Client: The target is a rhodanese domain-containing protein from an Acidobacteriota bacterium, with this sequence: MDFILSISGEELYEAISRGNDFVLADICPAESFKPGLIPGAINLPWSQISELAEQVITSKDAEIVVFSTNWDAGATVACTVELIEMGYTNVRFYIRELNHLIETSRKFESVFKSSQIVAA

The starting minibinder is: SREERREKIRRFLEDLGELIDIVEFWIEVYEGDGGKEEEAEKLKKRLEQLREIYEFVKNILAN

Consultant: Every structure and binding outcome here is computed rather than measured.

Client: Would p.Phe12Tyr in the binder be worth keeping?

Consultant: No, predicted binding declines sharply. Phe12, in the first helix, rests against target Phe3, Leu5, Val77 and Phe93, whereas the variant has no reliable pose. This greasy pocket probably cannot accommodate the added hydroxyl.

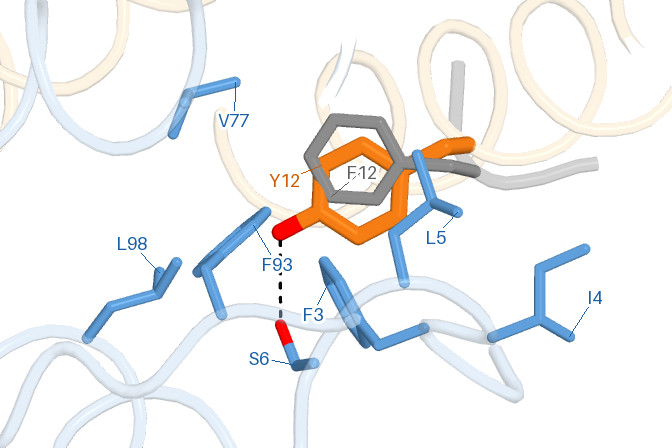
Position of p.Phe12Tyr near target Phe3, Leu5, Val77 and Phe93, with the old side chain gray, the new orange and target residues blue. These views use one predicted model apiece and draw its polar contacts as dashes; the discussion ignores those that don't recur across predictions.

Client: Does p.Asp15Ile damage binding?

Consultant: It does, severely, in the prediction. Asp15 touches target Met1 and Phe3 and hydrogen-bonds to the backbone of Asp2 and Phe3. Isoleucine yields no convincing complex, perhaps because its branched side chain crowds that loop.

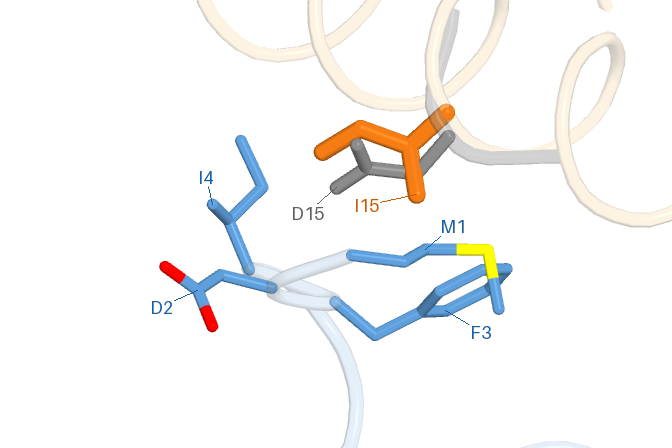
p.Asp15Ile beside target Met1 through Ile4.

Client: Is p.Phe12Leu a gain-of-binding variant?

Consultant: No, predicted binding is neutral, so the starting design remains the current lead. Leucine keeps target Phe3, Leu5 and Phe93, trading Val77 for Ile4. The pocket apparently needs a hydrophobe, though not necessarily a ring.

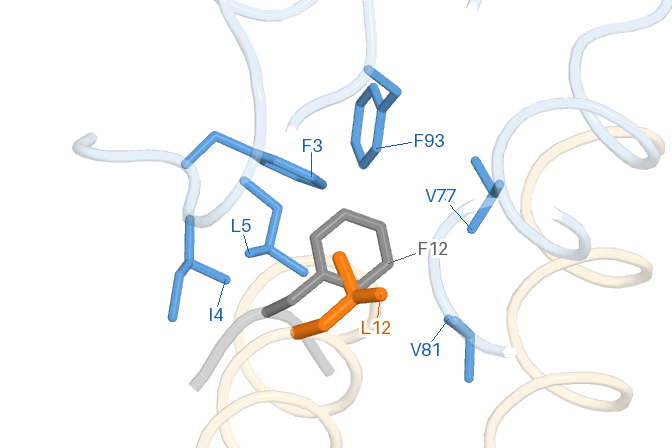
p.Phe12Leu among target Phe3, Ile4, Leu5 and Phe93.

Client: Would p.Ile53Lys be worth adopting?

Consultant: No, computed binding falls steeply. Ile53, in the second helix, covers target Gly74 and Val77. Lysine leaves no dependable pose, plausibly because it brings a charge onto a nonpolar surface.

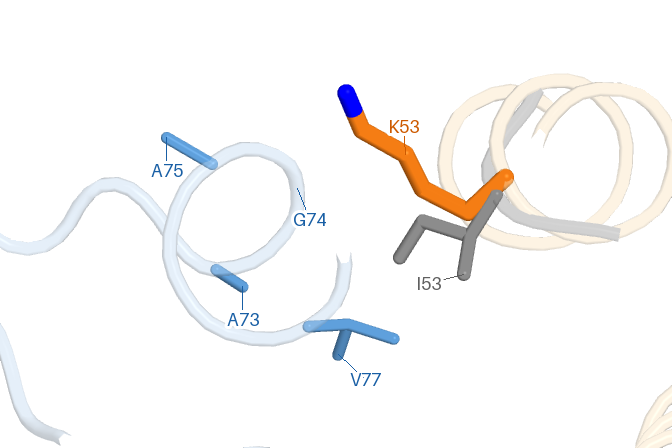
p.Ile53Lys overlaid on the earlier pose, near target Gly74 and Val77.

Client: Assess whether p.Ile9Phe, p.Leu16Ile and p.Asp21Arg together harm binding.

Consultant: They do; predicted binding suffers. Phe9 keeps isoleucine's contacts with target Val81, Ile84 and Glu85, and Ile16 engages target Phe3 more fully. Arg21 only grazes target Phe112, where aspartate had rested, and binder Arg5 loses its backbone hydrogen bond to target Ile84. No single mutation can be blamed.

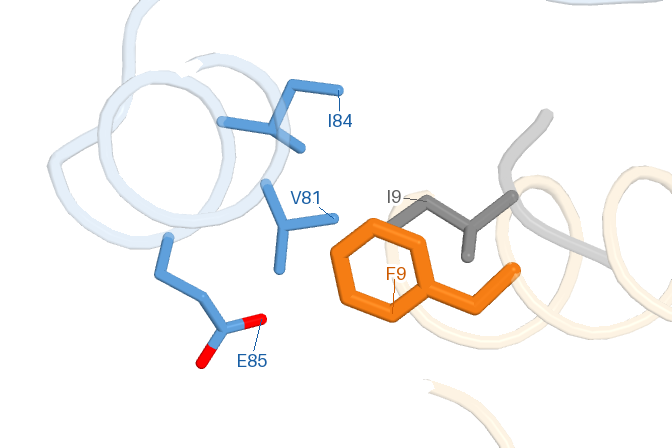
p.Ile9Phe against target Val81, Ile84 and Glu85.

Client: Does p.Arg11Ala gain binding?

Consultant: No, the prediction is neutral. Arg11 forms a salt bridge with target Asp2 and touches Ile4, while alanine makes no lasting contact. That bridge therefore looks dispensable.

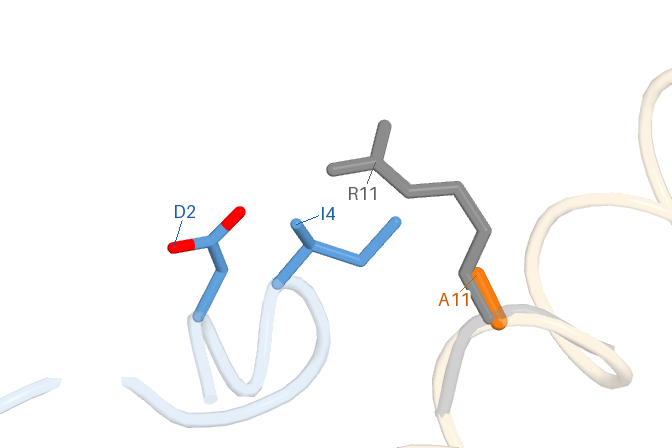
p.Arg11Ala near target Asp2 and Ile4.

Client: Would p.Glu18Phe be worth keeping?

Consultant: Not especially; modelled binding barely changes. Glu18 touches target Met1 and pairs with Lys113, but sits near the like-charged Glu109. Phenylalanine contacts all of these plus Phe112. New packing and relief from repulsion may simply offset the lost salt bridge.

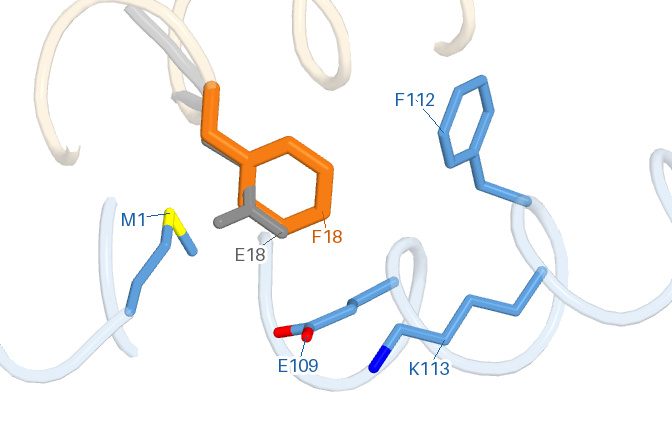
p.Glu18Phe with target Met1, Glu109, Phe112 and Lys113.

Client: Does p.Ile9Asp hurt binding?

Consultant: Yes, predicted binding suffers greatly. Ile9 lies against target Val81, Ile84 and Glu85, and the variant finds no trustworthy placement. A carboxylate is probably unwelcome between hydrophobes and another acid.

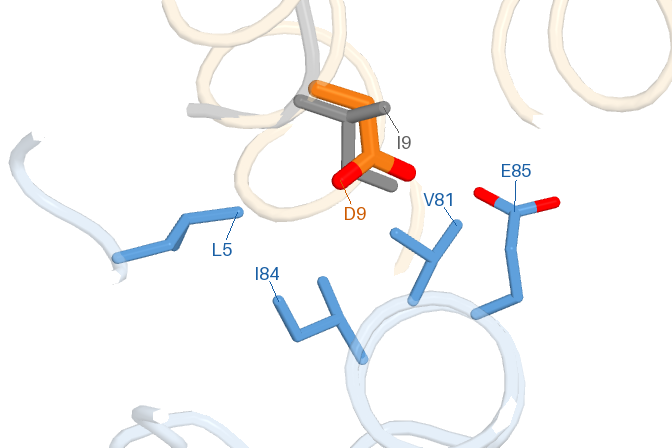
p.Ile9Asp overlaid on the earlier pose, near target Val81, Ile84 and Glu85.

Client: Should p.Trp26Gln count as a gain-of-binding variant?

Consultant: Yes, it gains predicted binding and becomes the current lead. Trp26 spans target Leu101, Thr104, Ser105 and Phe108. Glutamine keeps the last two and hydrogen-bonds to Ser105, while binder Phe25 and Tyr30 now reach target Phe108. The smaller side chain may let its neighbours settle closer.

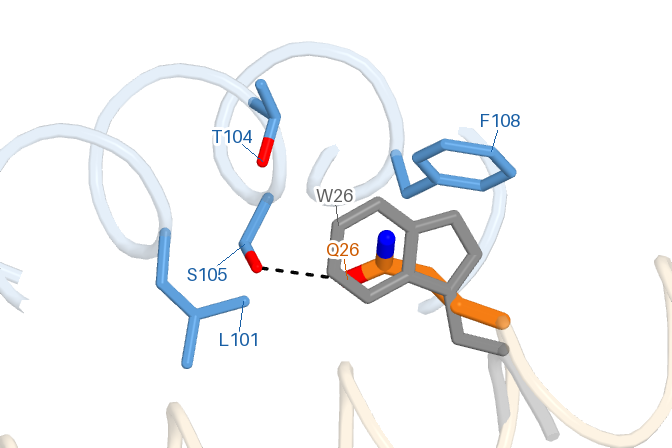
p.Trp26Gln facing target Leu101, Thr104, Ser105 and Phe108.

Client: Would p.Asp15Gln be worth adding to that?

Consultant: No, predicted binding declines. Glutamine still hydrogen-bonds to the target backbone, now at Asp2 and Ile4, but loses Met1. Binder Glu18 also loses its bridge to target Lys113. The longer side chain may shift the fit.

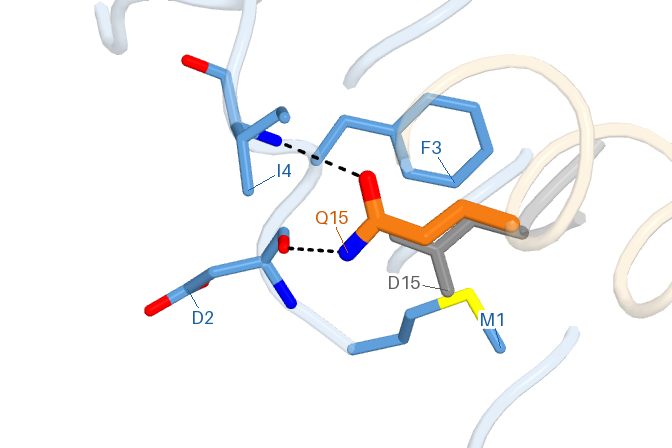
p.Asp15Gln alongside target Met1 through Ile4.

Client: Do p.Phe12Leu, p.Ile53Leu and p.Phe56Leu together damage binding?

Consultant: They don't; predicted binding improves, making this the current lead. Leu12 again trades target Val77 for Ile4. Leu53 keeps target Ala73 and Val77 but leaves Gly74, while Leu56 covers Gly74, Val77 and Ala78, where phenylalanine reached only Ala78. The leucines may fit this surface better collectively. Since p.Phe12Leu alone was neutral earlier and the others are not isolated, none gets individual credit.

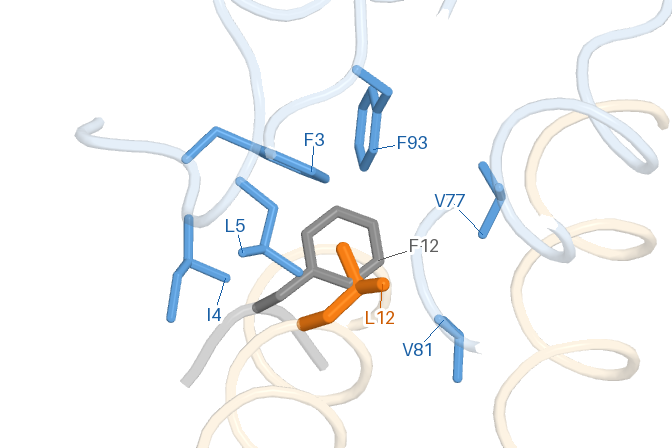
p.Phe12Leu with target Phe3, Ile4, Leu5, Val77 and Phe93.

Client: Is p.Asp15Ala a gain-of-binding variant?

Consultant: No, computed binding is neutral. Alanine keeps target Phe3 and gives up the hydrogen bond Asp15 now makes to the Ile4 backbone, while polar contacts appear elsewhere. Small size may matter more here than hydrogen bonding.

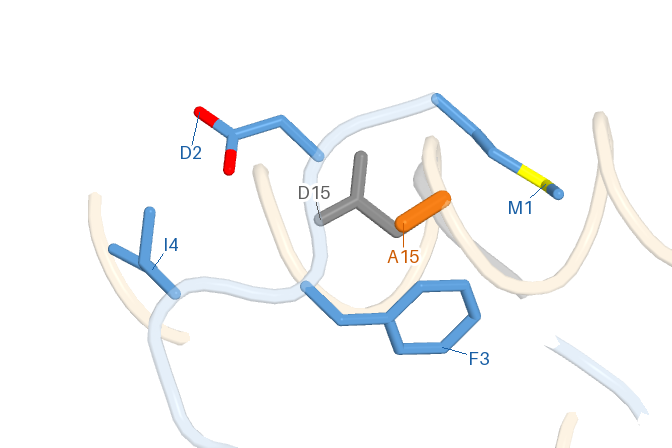
p.Asp15Ala next to target Met1 through Ile4.

Client: Would p.Asp15Gln be worth keeping on this current lead?

Consultant: No, predicted binding declines again. Glutamine adds a hydrogen bond to the target's Asp2 backbone and packing against Ile4, yet binder Leu50 and Leu53 lose target Leu101 and Ala73, respectively. Extra local contacts may come at the second helix's expense.

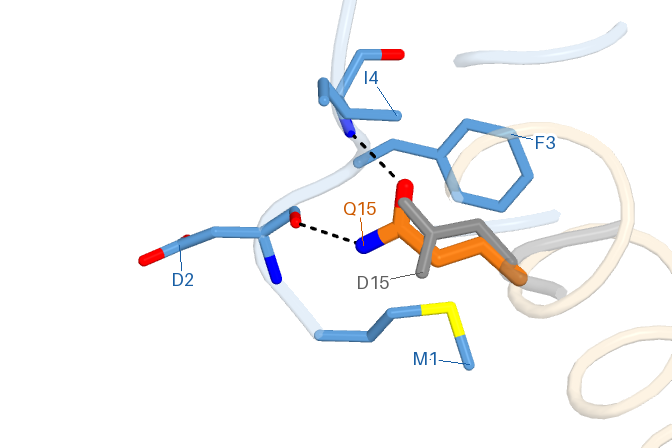
p.Asp15Gln near target Asp2, Phe3 and Ile4.

Client: Assess whether p.Arg5Asn damages binding.

Consultant: It doesn't; predicted binding is stable, and the current lead stands. Arg5 touches target Ile84 and Glu85. Asparagine drops Glu85 but hydrogen-bonds to the Ile84 backbone, apparently an even exchange.

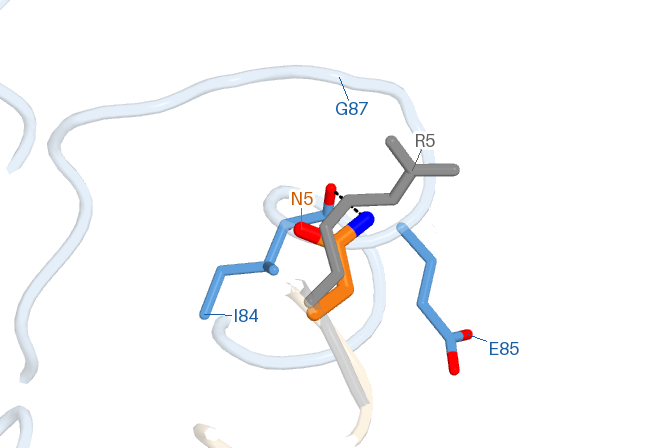
p.Arg5Asn by target Ile84, Glu85 and Gly87.

Client: Do p.Arg6Tyr, p.Phe25Gln and p.Leu50His together gain binding?

Consultant: No, the predicted loss is large, with no credible pose. The original residues supply, respectively, a salt bridge to target Glu85, packing on Phe108, Val111 and Phe112, and contact with Leu101. Removing the charge or making either hydrophobe polar could be responsible.

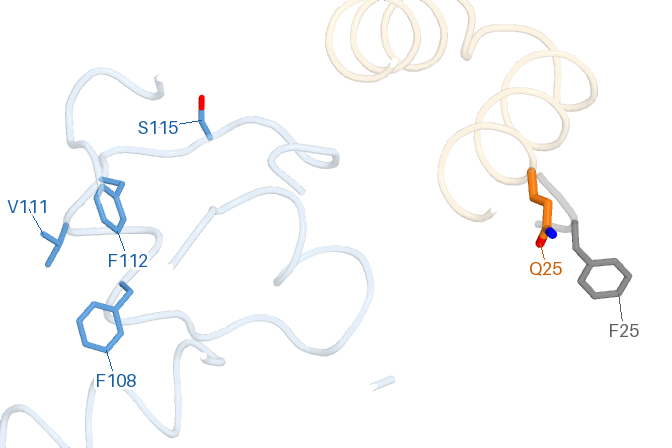
p.Phe25Gln opposite target Phe108, Val111 and Phe112.

Client: Would p.Arg11Lys, p.Leu16Pro and p.Leu19Gly be worth adopting together?

Consultant: No, modelled binding collapses, and the placement becomes uncertain. Arg11 touches target Ile4, Leu16 meets Phe3, and Leu19 nestles among Met1, Phe3, Leu101 and Ile102. Proline and glycine both tend to destabilize helices and would remove leucine packing. They are likelier causes than lysine, though none is isolated.

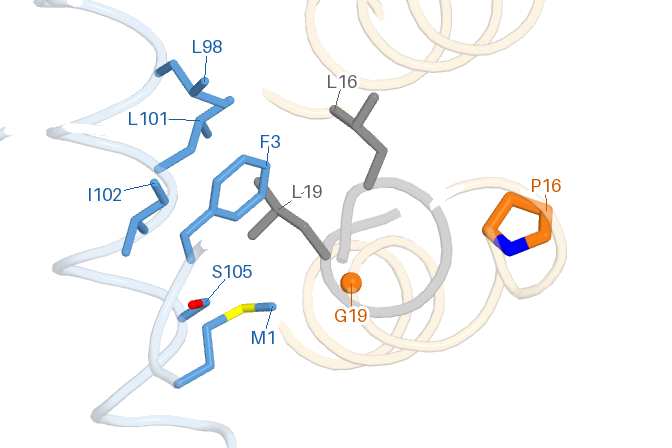
p.Leu19Gly and p.Leu16Pro overlaid on the earlier pose, near target Met1, Phe3, Leu101 and Ile102.

Client: Do p.Asp15Trp, p.Gln26Phe and p.Tyr30Trp together harm binding?

Consultant: They do, heavily; no reliable complex is predicted. Asp15 lies against target Phe3 and Ile4, while Gln26 and Tyr30 touch Phe108. Every replacement is bulkier, so crowding is plausible and fits earlier results at positions 15 and 26, but their effects cannot be separated.

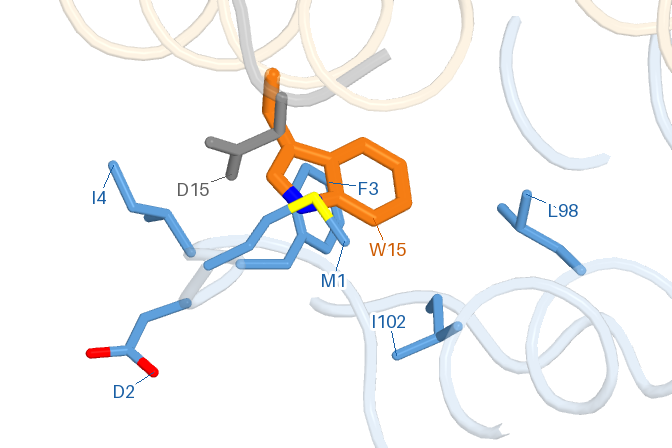
p.Asp15Trp near target Met1 through Ile4, Leu98 and Ile102.

Client: Is p.Gln49Met a gain-of-binding variant?

Consultant: Yes, it gains predicted binding and becomes the current lead. Gln49, in the second helix, only brushes target Glu97. Methionine settles against Ala73, Glu97 and Leu98, and binder Arg46 gains a hydrogen bond to target His100. A flexible hydrophobe seems to fill an underused patch.

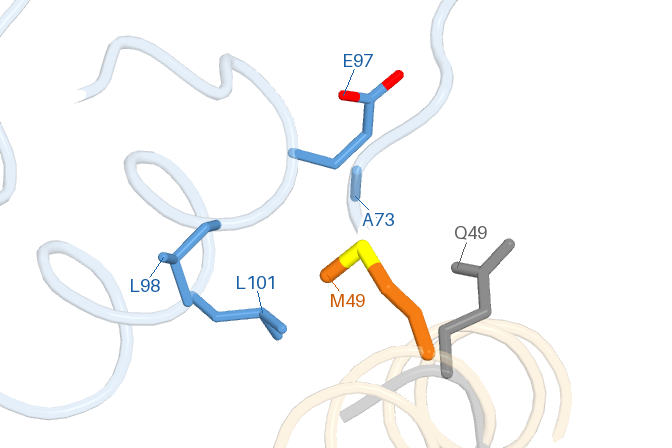
p.Gln49Met among target Ala73, Glu97, Leu98 and Leu101.

Client: Which design is best overall?

Consultant: The one carrying p.Phe12Leu, p.Trp26Gln, p.Gln49Met, p.Ile53Leu and p.Phe56Leu. It has a confidently modelled interface and is predicted to bind far better than the start: SREERREKIRRLLEDLGELIDIVEFQIEVYEGDGGKEEEAEKLKKRLEMLRELYELVKNILAN

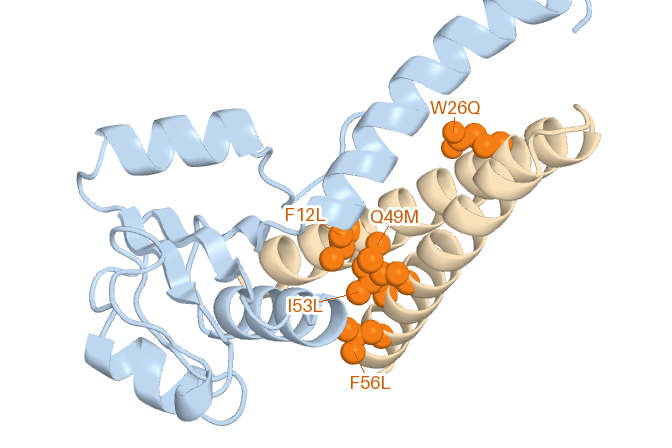
The final complex, with the target pale blue, the binder pale orange and side chains that differ from the start as orange spheres.

Client: What does this target want from a binder?

Consultant: The predictions favor a hydrophobic face across two intact helices. On the first, that means isoleucine at 9 against target Val81 and leucine or phenylalanine at 12 in the pocket of target Phe3, Leu5 and Phe93. Binder Leu16, Leu19 and Phe25 also look worth preserving, though they were changed only in combinations. On the second, they favor methionine at 49 and leucines at 53 and 56, covering target Ala73, Val77, Ala78 and Leu98.

Binder position 15 does best with something small, aspartate or alanine, and glutamine is preferred over tryptophan at 26, beside target Phe108. Positions 5, 11 and 18 tolerate the changes tried. The predictions argue against charges at 9 or 53, a hydroxyl at 12, larger side chains at 15 and, more tentatively, proline or glycine within the first helix.